Engineer: The target is an EthD family reductase from Actinomycetes: MPKIIAMFKFRDDKPYEECREHWKTVHSEVVTRSLPECRRYIQNVGVRVRSKAWEYDGVAELWFDDMDAIRRSFEGSRADELRADELNFADMSSSTWMIVNENEVFPGPGTAGTSA

The starting minibinder is: SEAEEKLREFEEAVKKAFSTAEDLEELIQVLLKAFKSLISFFSKFRNYGEFFIAVKRVYFSILLGSKGGVKVSDFAEKIRFLIRELRRLLKKQ

Modelled complex:
């Protein structure tokens, strides 16, 4: 099951909290309606660690059944609303991403219940 | 305008890529670099939102390829269509 990992900084012409809130609420709704084939969607923000400045503000993870599901989701106009909304909170010039395959070494908390 | 200059630069980069690339992989890498430059430019200002959307859509299409294989003519057609759309958007401004 492939996963998209996308990393970006928030816009520097808006307050951090404004970008964070937009991503959490508005953009999450846009993703939900734009990507019906996305099986799991996780938004990550940096944890404050003393004086450590993270390279990115946000890290998104999106799971799909296969590469064809990713192609169908992004190769056409289906994701146009999502693309437009990225500009409301993200500095897209800072954006980077990759498609990965996971190697689950052991199950995480809260996901073992179904298989048990 | 700055957008017109950027589009001309993109067109020249594309033309050069098709004329000088030794194989399909090199062609794709050079094209993707040109697309990333264009995406970065159109992401800077909100009035370029439609440009950003159009460029990013084609970028993903080239990056992910088609089911069943990839042809050079498919890239050329997609890029030609994109350039026409970007010129149309410029005229609307």
């Amino acid at each position: 099951m492939p996963k998209i990992i996308a990393m970006f900084k928030f816009r520097d012409d808006k307050p951090y909290e404004e970008c964070r809130e937009h991503w959490k609420t508005v953009h999450s709704e846009v993703v939900t309606r734009s990507l019906p084939e996305c099986r799991r969607y996780i938004q990550n923000v940096g944890v404050r660690v003393r004086s450590k400045a993270w390279e990115y503000d946000g890290v998104a993870e999106l799971w799909f059944d296969d590469m064809d599901a990713i192609r169908r989701s992004f190769e056409g106009s289906r994701a146009d609303e999502l693309r437009a909304d990225e500009l409301n909170f993200a500095d897209m010039s800072s954006s980077t991403w990759m498609i990965v395959n996971e190697n689950e070494v052991f199950p995480g908390p809260g996901t073992a219940g179904t298989s048990a | 305008s700055e957008a017109e200059e950027k589009l001309r630069e993109f067109e020249e980069a594309v033309k050069k890529a098709f004329s000088t690339a030794e194989d399909l992989e090199e062609l794709i890498q050079v094209l993707l670099k040109a697309f990333k430059s264009l995406i970065s430019f159109f992401s800077k200002f909100r009035n370029y939102g439609e440009f950003f959307i159009a460029v990013k859509r084609v970028y993903f299409s080239i990056l992910l390829g088609s089911k069943g294989g990839v042809k050079v003519s498919d890239f050329a057609e997609k890029i030609r269509f994109l350039i026409r759309e970007l010129r149309r958007l410029l005229k609307k401004q």

Analyst: All structures and binding effects here are computed predictions, not measurements.

Engineer: The first trial mutates the binder from G to R at position 49. What happens?

Analyst: Computed binding goes up, making this the running best. In binder helix 3, glycine only grazes target L87, while the longer arginine also brushes A84 and N88. That reach may help, though the contacts are light and binder I53 leaves target R83.

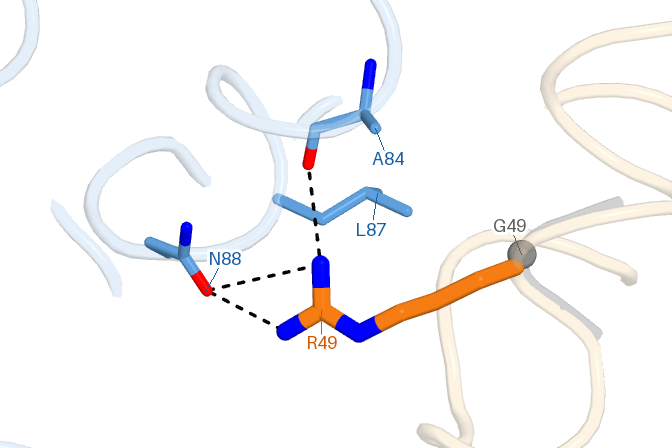
G to R at position 49 beside target A84, L87 and N88, with old side chains gray, new ones orange and target residues blue. These views use one predicted model apiece and draw its polar contacts as dashes; some don't hold up in repeat predictions, and the text doesn't count them.

Engineer: What about G to F at position 68?

Analyst: Computed binding goes down, so glycine stays. Phenylalanine adds packing against target M67 and R71 where there was no steady contact, but binder L64 loses its backbone hydrogen bond to R71. Whether that causes the drop is unclear.

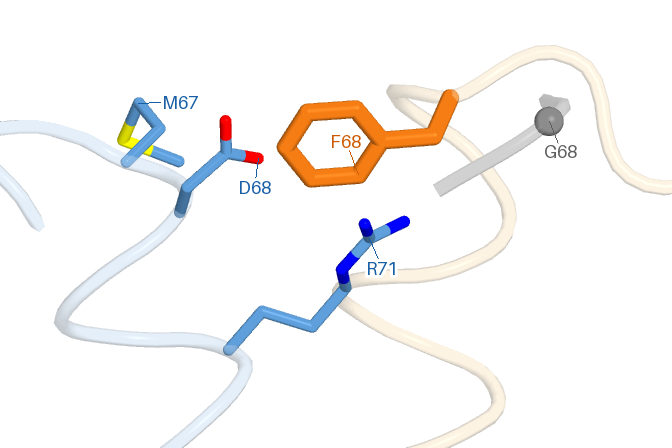
G to F at position 68 near target M67, D68 and R71, with the old binder overlaid on the new pose.

Engineer: Suppose we combine K to R at position 44, F to Y at 52, I to V at 53 and L to I at 90?

Analyst: Computed binding goes up, and all four carry forward. Tyrosine keeps the ring's packing on target R83, L87 and M92, and its hydroxyl allows a hydrogen bond to E86. Valine adds target R83 to this position's contacts with D80 and A84. Positions 44 and 90 make no steady contact. No single mutation can take the credit.

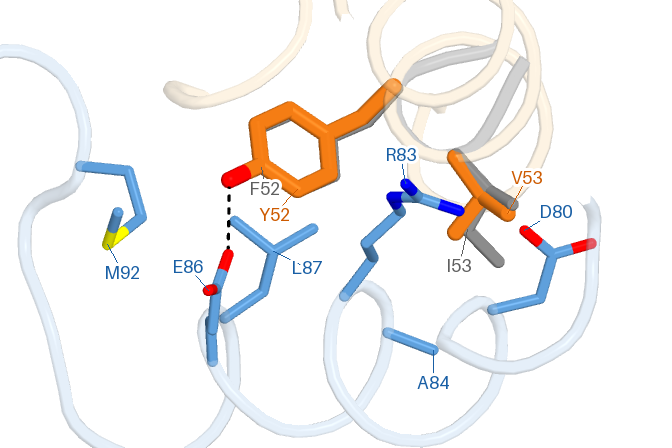
F to Y at position 52 and I to V at 53, with target D80, R83, A84, E86, L87 and M92.

Engineer: And S to Y at position 43, K to D at 56, R to Y at 57 and F to M at 60?

Analyst: Computed binding goes down sharply, with no reliable pose, so none is kept. Binder K56 and R57 had formed salt bridges with target E86 and D80. Removing both positive charges and adding an acid plausibly hurts.

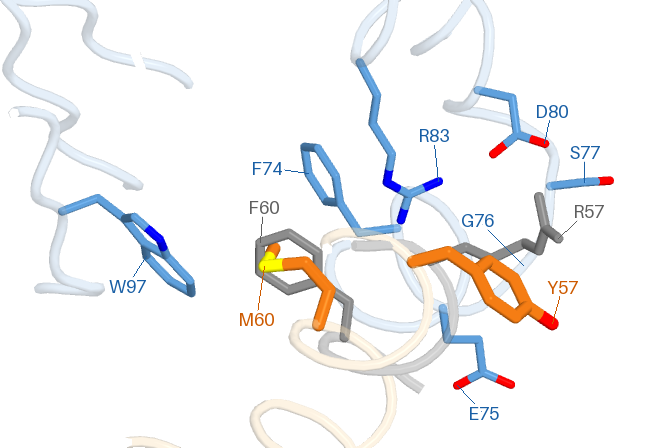
R to Y at position 57 and F to M at 60, with target F74, D80, R83 and W97.

Engineer: How about F to N at position 60, I to V at 62, K to I at 67 and G to F at 68?

Analyst: Together they become the running best, as computed binding goes up. Asparagine gives up target W97 but keeps F74 and hydrogen-bonds to R83. Isoleucine and phenylalanine newly cover target M67, the ring also reaching D68 and R71, while valine makes no steady contact. Binder L64 again loses its backbone hydrogen bond, so the effect of F68 may depend on its companions.

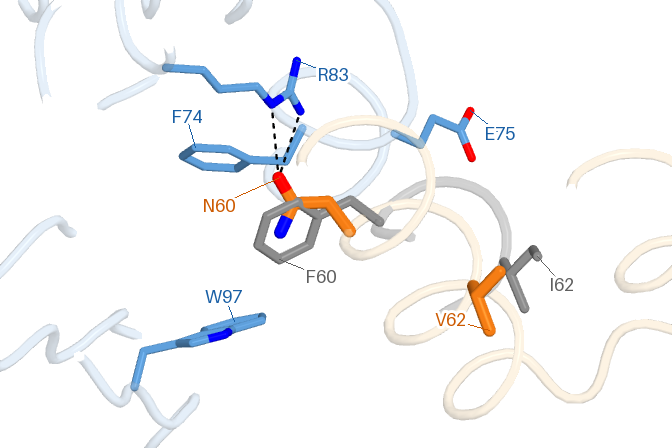
F to N at position 60 and I to V at 62, with target F74, E75, R83 and W97.

Engineer: What does K to N at position 56 do?

Analyst: Computed binding holds steady, and lysine stays. Asparagine still packs against target R83 and replaces the E86 salt bridge with a hydrogen bond, suggesting a neutral polar partner suffices.

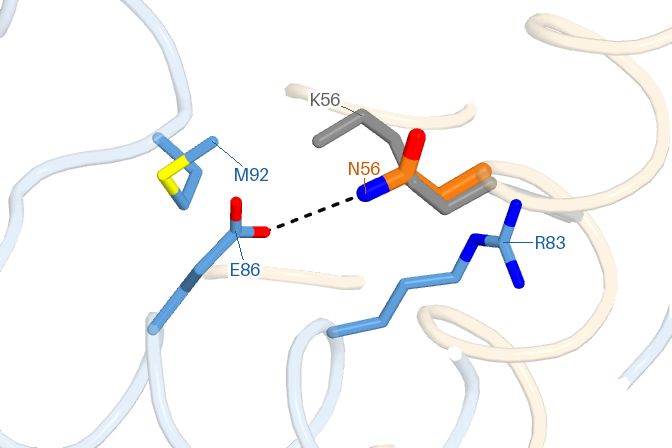
K to N at position 56, with target R83, E86 and M92.

Engineer: And N to H at position 60?

Analyst: There is little change in computed binding, so asparagine remains. Histidine preserves the packing on target F74 and the hydrogen bond to R83. Its ring also reaches W97, without evident benefit.

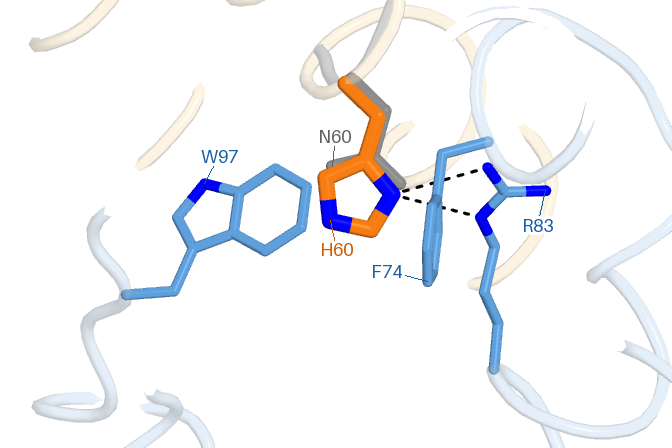
N to H at position 60, with target F74, R83 and W97.

Engineer: What about E to S at position 50, Y to K at 52, L to F at 64 and S to T at 73?

Analyst: Computed binding goes down steeply, and the set is dropped. Lysine loses tyrosine's contacts with target R83 and E86. Phenylalanine keeps target F74 but trades E75 for I70 and W97, while binder N60 loses F74. Either could be responsible; positions 50 and 73 stay off the interface.

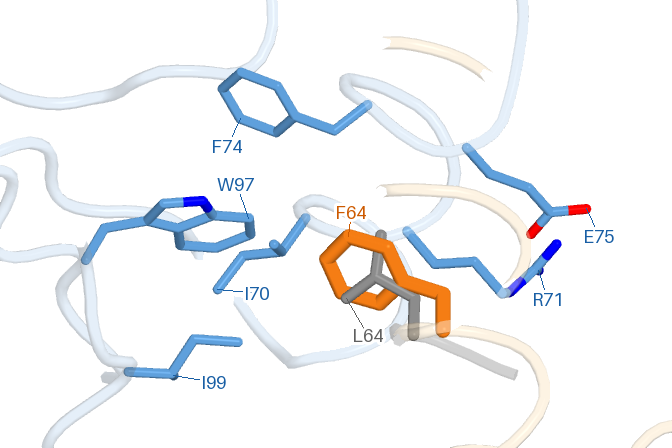
L to F at position 64, with target I70, F74, E75 and W97.

Engineer: Take V to D at position 53, K to Q at 56, N to D at 60 and S to Y at 61.

Analyst: Computed binding goes down a long way, leaving no credible pose and nothing to keep. Valine had rested against target D80, R83 and A84, so an aspartate there might be repelled by D80, though the other mutations could contribute.

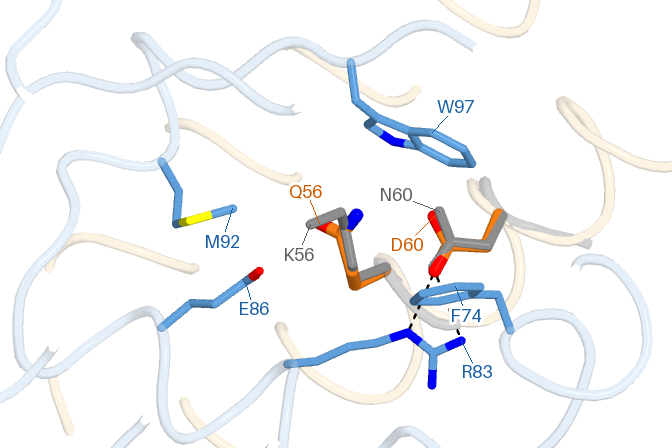
N to D at position 60 and K to Q at 56, with target F74, R83 and E86.

Engineer: What about V to A at position 53 alone?

Analyst: Valine stays, because computed binding goes down sharply. Alanine only skims target D80, R83 and A84, where valine nestles against them. This spot appears to need more nonpolar bulk than a methyl group.

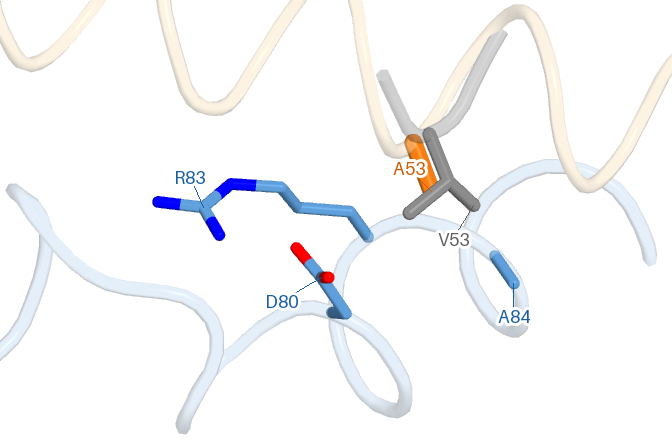
V to A at position 53, with target D80, R83 and A84.

Engineer: And F to L at position 68?

Analyst: Computed binding is about level, and phenylalanine is retained. Leucine keeps target R71 but loses M67 and D68, while binder L64 gains target I70. The ring seems dispensable.

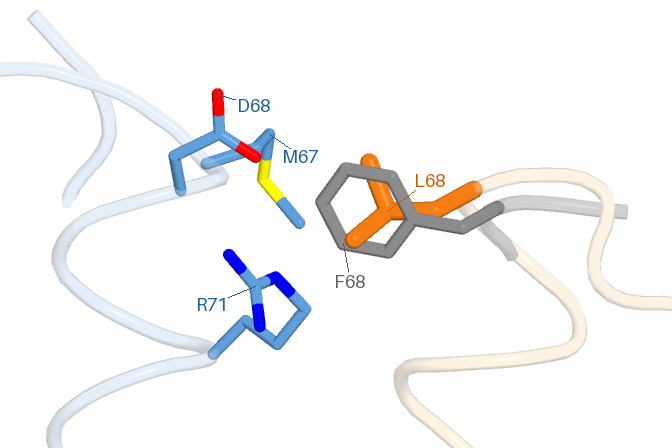
F to L at position 68, with target M67, D68 and R71.

Engineer: How do S to A at position 43, Y to V at 52, V to A at 53 and R to Y at 57 fare?

Analyst: Computed binding goes down heavily, so all are discarded. The binder shifts, position 52 loses target R83, E86 and L87, and position 57 trades its salt bridge with target D80 for a hydrogen bond. Alanine at 53 is already costly alone, so the others' share is uncertain.

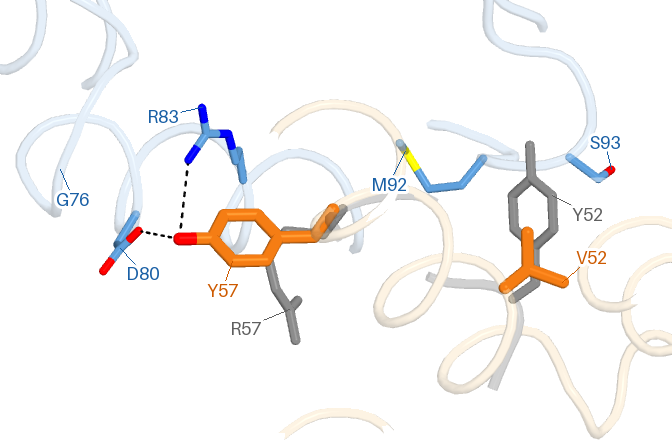
R to Y at position 57 and Y to V at 52 near target D80, R83 and M92, with the old binder overlaid on the new pose.

Engineer: What happens with V to D at position 70?

Analyst: Computed binding goes up, giving a new running best. Valine in this binder loop has no steady partner, whereas aspartate forms a salt bridge with target R71. That pairing probably outweighs binder K78 approaching the like-charged R71 and binder R49 losing hydrogen bonds to target A84 and N88.

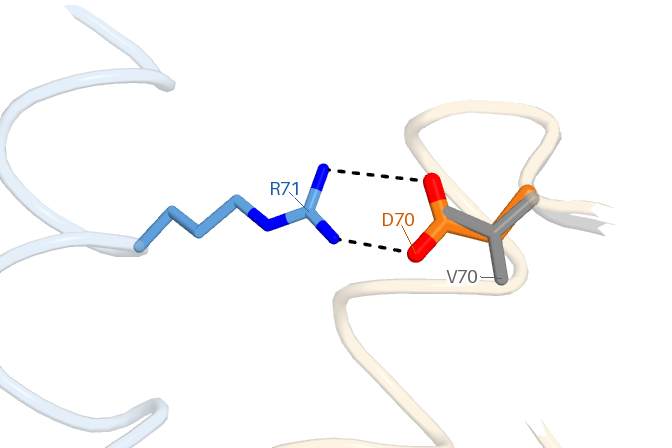
V to D at position 70, with target R71.

Engineer: And V to I at position 53, R to Y at 57, Y to I at 59 and I to L at 67?

Analyst: None is kept, since computed binding goes down steeply. Position 57 loses its salt bridge to target D80, despite gaining a hydrogen bond to E75's backbone. Position 53 loses target R83, 59 no longer grazes W97, and 67 loosens from M67. The damage may be shared.

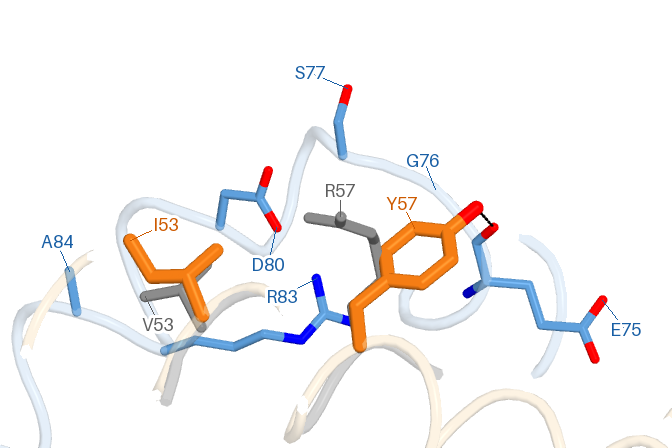
R to Y at position 57 and V to I at 53, with target E75, D80, R83 and A84.

Engineer: What about returning Y to F at position 52?

Analyst: Computed binding is essentially unchanged, and tyrosine stays. Phenylalanine loses the hydrogen bond to target E86 but still covers R83, L87 and M92, suggesting the ring matters more than the hydroxyl.

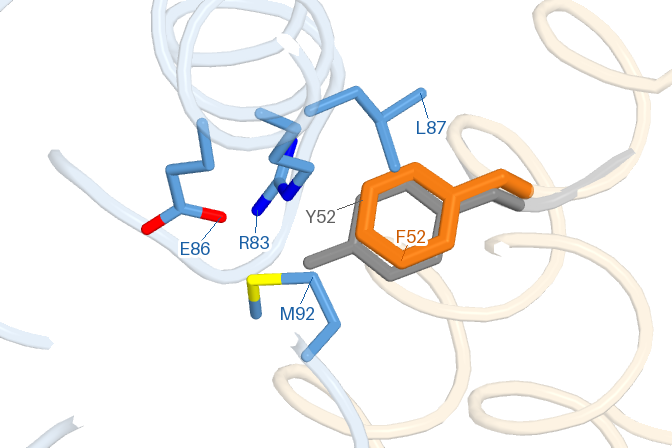
Y to F at position 52, with target R83, E86, L87 and M92.

Engineer: Consider R to K at position 49, Y to E at 52, L to M at 64 and D to E at 70.

Analyst: Computed binding goes down greatly, leaving the running best unchanged. Positions 49 and 70 keep their partners, but glutamate at 52 retains only target L87, and methionine trades target F74 for I70. Replacing a ring with an acid near target E86 is a plausible cause.

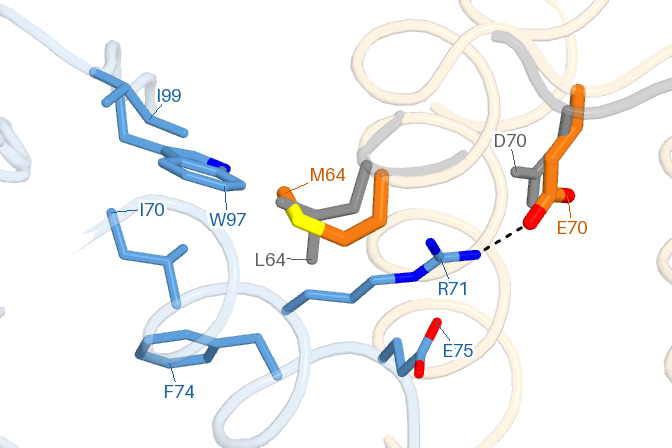
L to M at position 64 and D to E at 70, with target I70, R71, F74 and E75.

Engineer: And R to L at position 49, S to P at 61, D to P at 70 and K to Y at 78?

Analyst: Computed binding goes down markedly, and these are set aside. Leucine keeps target A84 and L87, and tyrosine removes the like charge near target R71. However, the R71 salt bridge disappears, and proline at 61 loses target E75 and may distort binder helix 3.

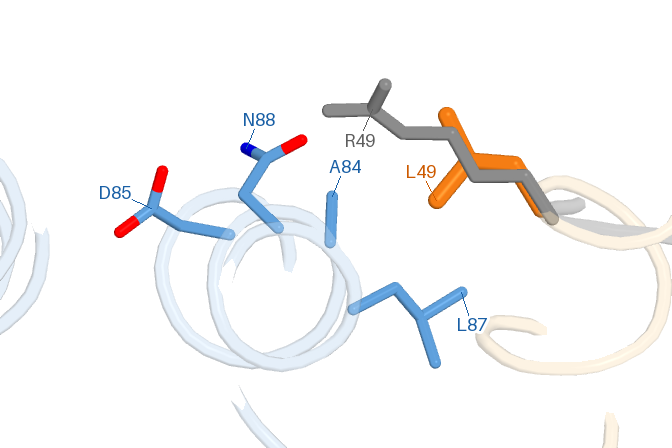
R to L at position 49, with target A84, D85, L87 and N88.

Engineer: What about Y to F at position 52, K to R at 56, R to D at 57 and L to I at 64?

Analyst: Computed binding goes down drastically, with no dependable pose, so none carries forward. Phenylalanine is tolerated alone, which points to the others. Aspartate at 57 would turn a salt bridge with target D80 into likely repulsion.

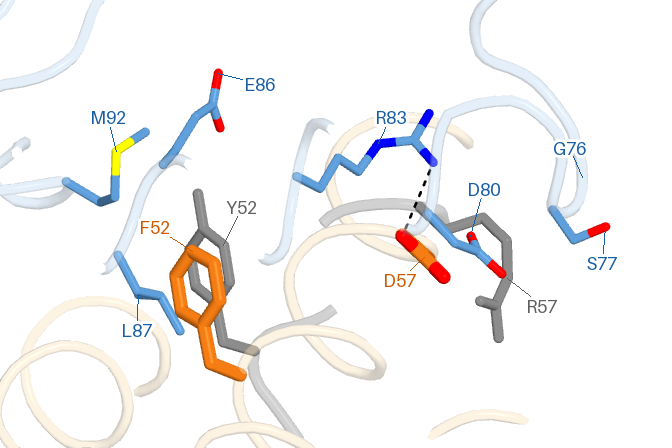
R to D at position 57 and Y to F at 52, with target D80, R83, E86 and L87.

Engineer: Which design is best overall?

Analyst: The one completed by V to D at position 70, with a confidently modelled interface and computed binding far above the start: SEAEEKLREFEEAVKKAFSTAEDLEELIQVLLKAFKSLISFFSRFRNYREFYVAVKRVYNSVLLGSIFGDKVSDFAEKIRFLIRELRRLIKKQ

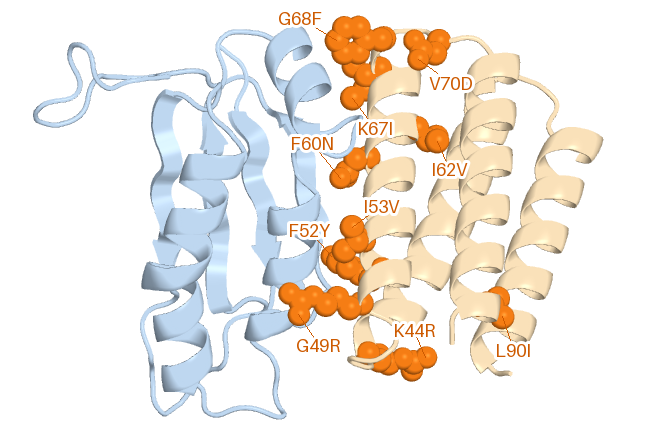
The final complex, with target pale blue, binder pale orange and side chains differing from the start as orange spheres.

Engineer: What does this target want from a binder?

Analyst: The predictions favor an interface carried by binder helix 3. Single mutations support arginine over glycine at 49, near target A84 and L87, valine over alanine at 53, against target D80, R83 and A84, and aspartate at loop position 70, facing target R71. Binder position 52 appears to want an aromatic ring against target R83, L87 and M92, and 57 an arginine paired with target D80, though those losses come only in combinations.

Elsewhere on the binder, 56 accepts lysine or asparagine beside target E86, and 60 accepts asparagine or histidine by target F74 and R83. Nonpolar side chains at 63, 64, 67 and 68 cover target W97, F74, M67 and R71, although phenylalanine at 68 helps at most in combination.

The predictions argue against shrinking position 53 to alanine and, less directly, against proline within helix 3 or acids at 52, 53, 56 and 57, near the target's own D80 and E86.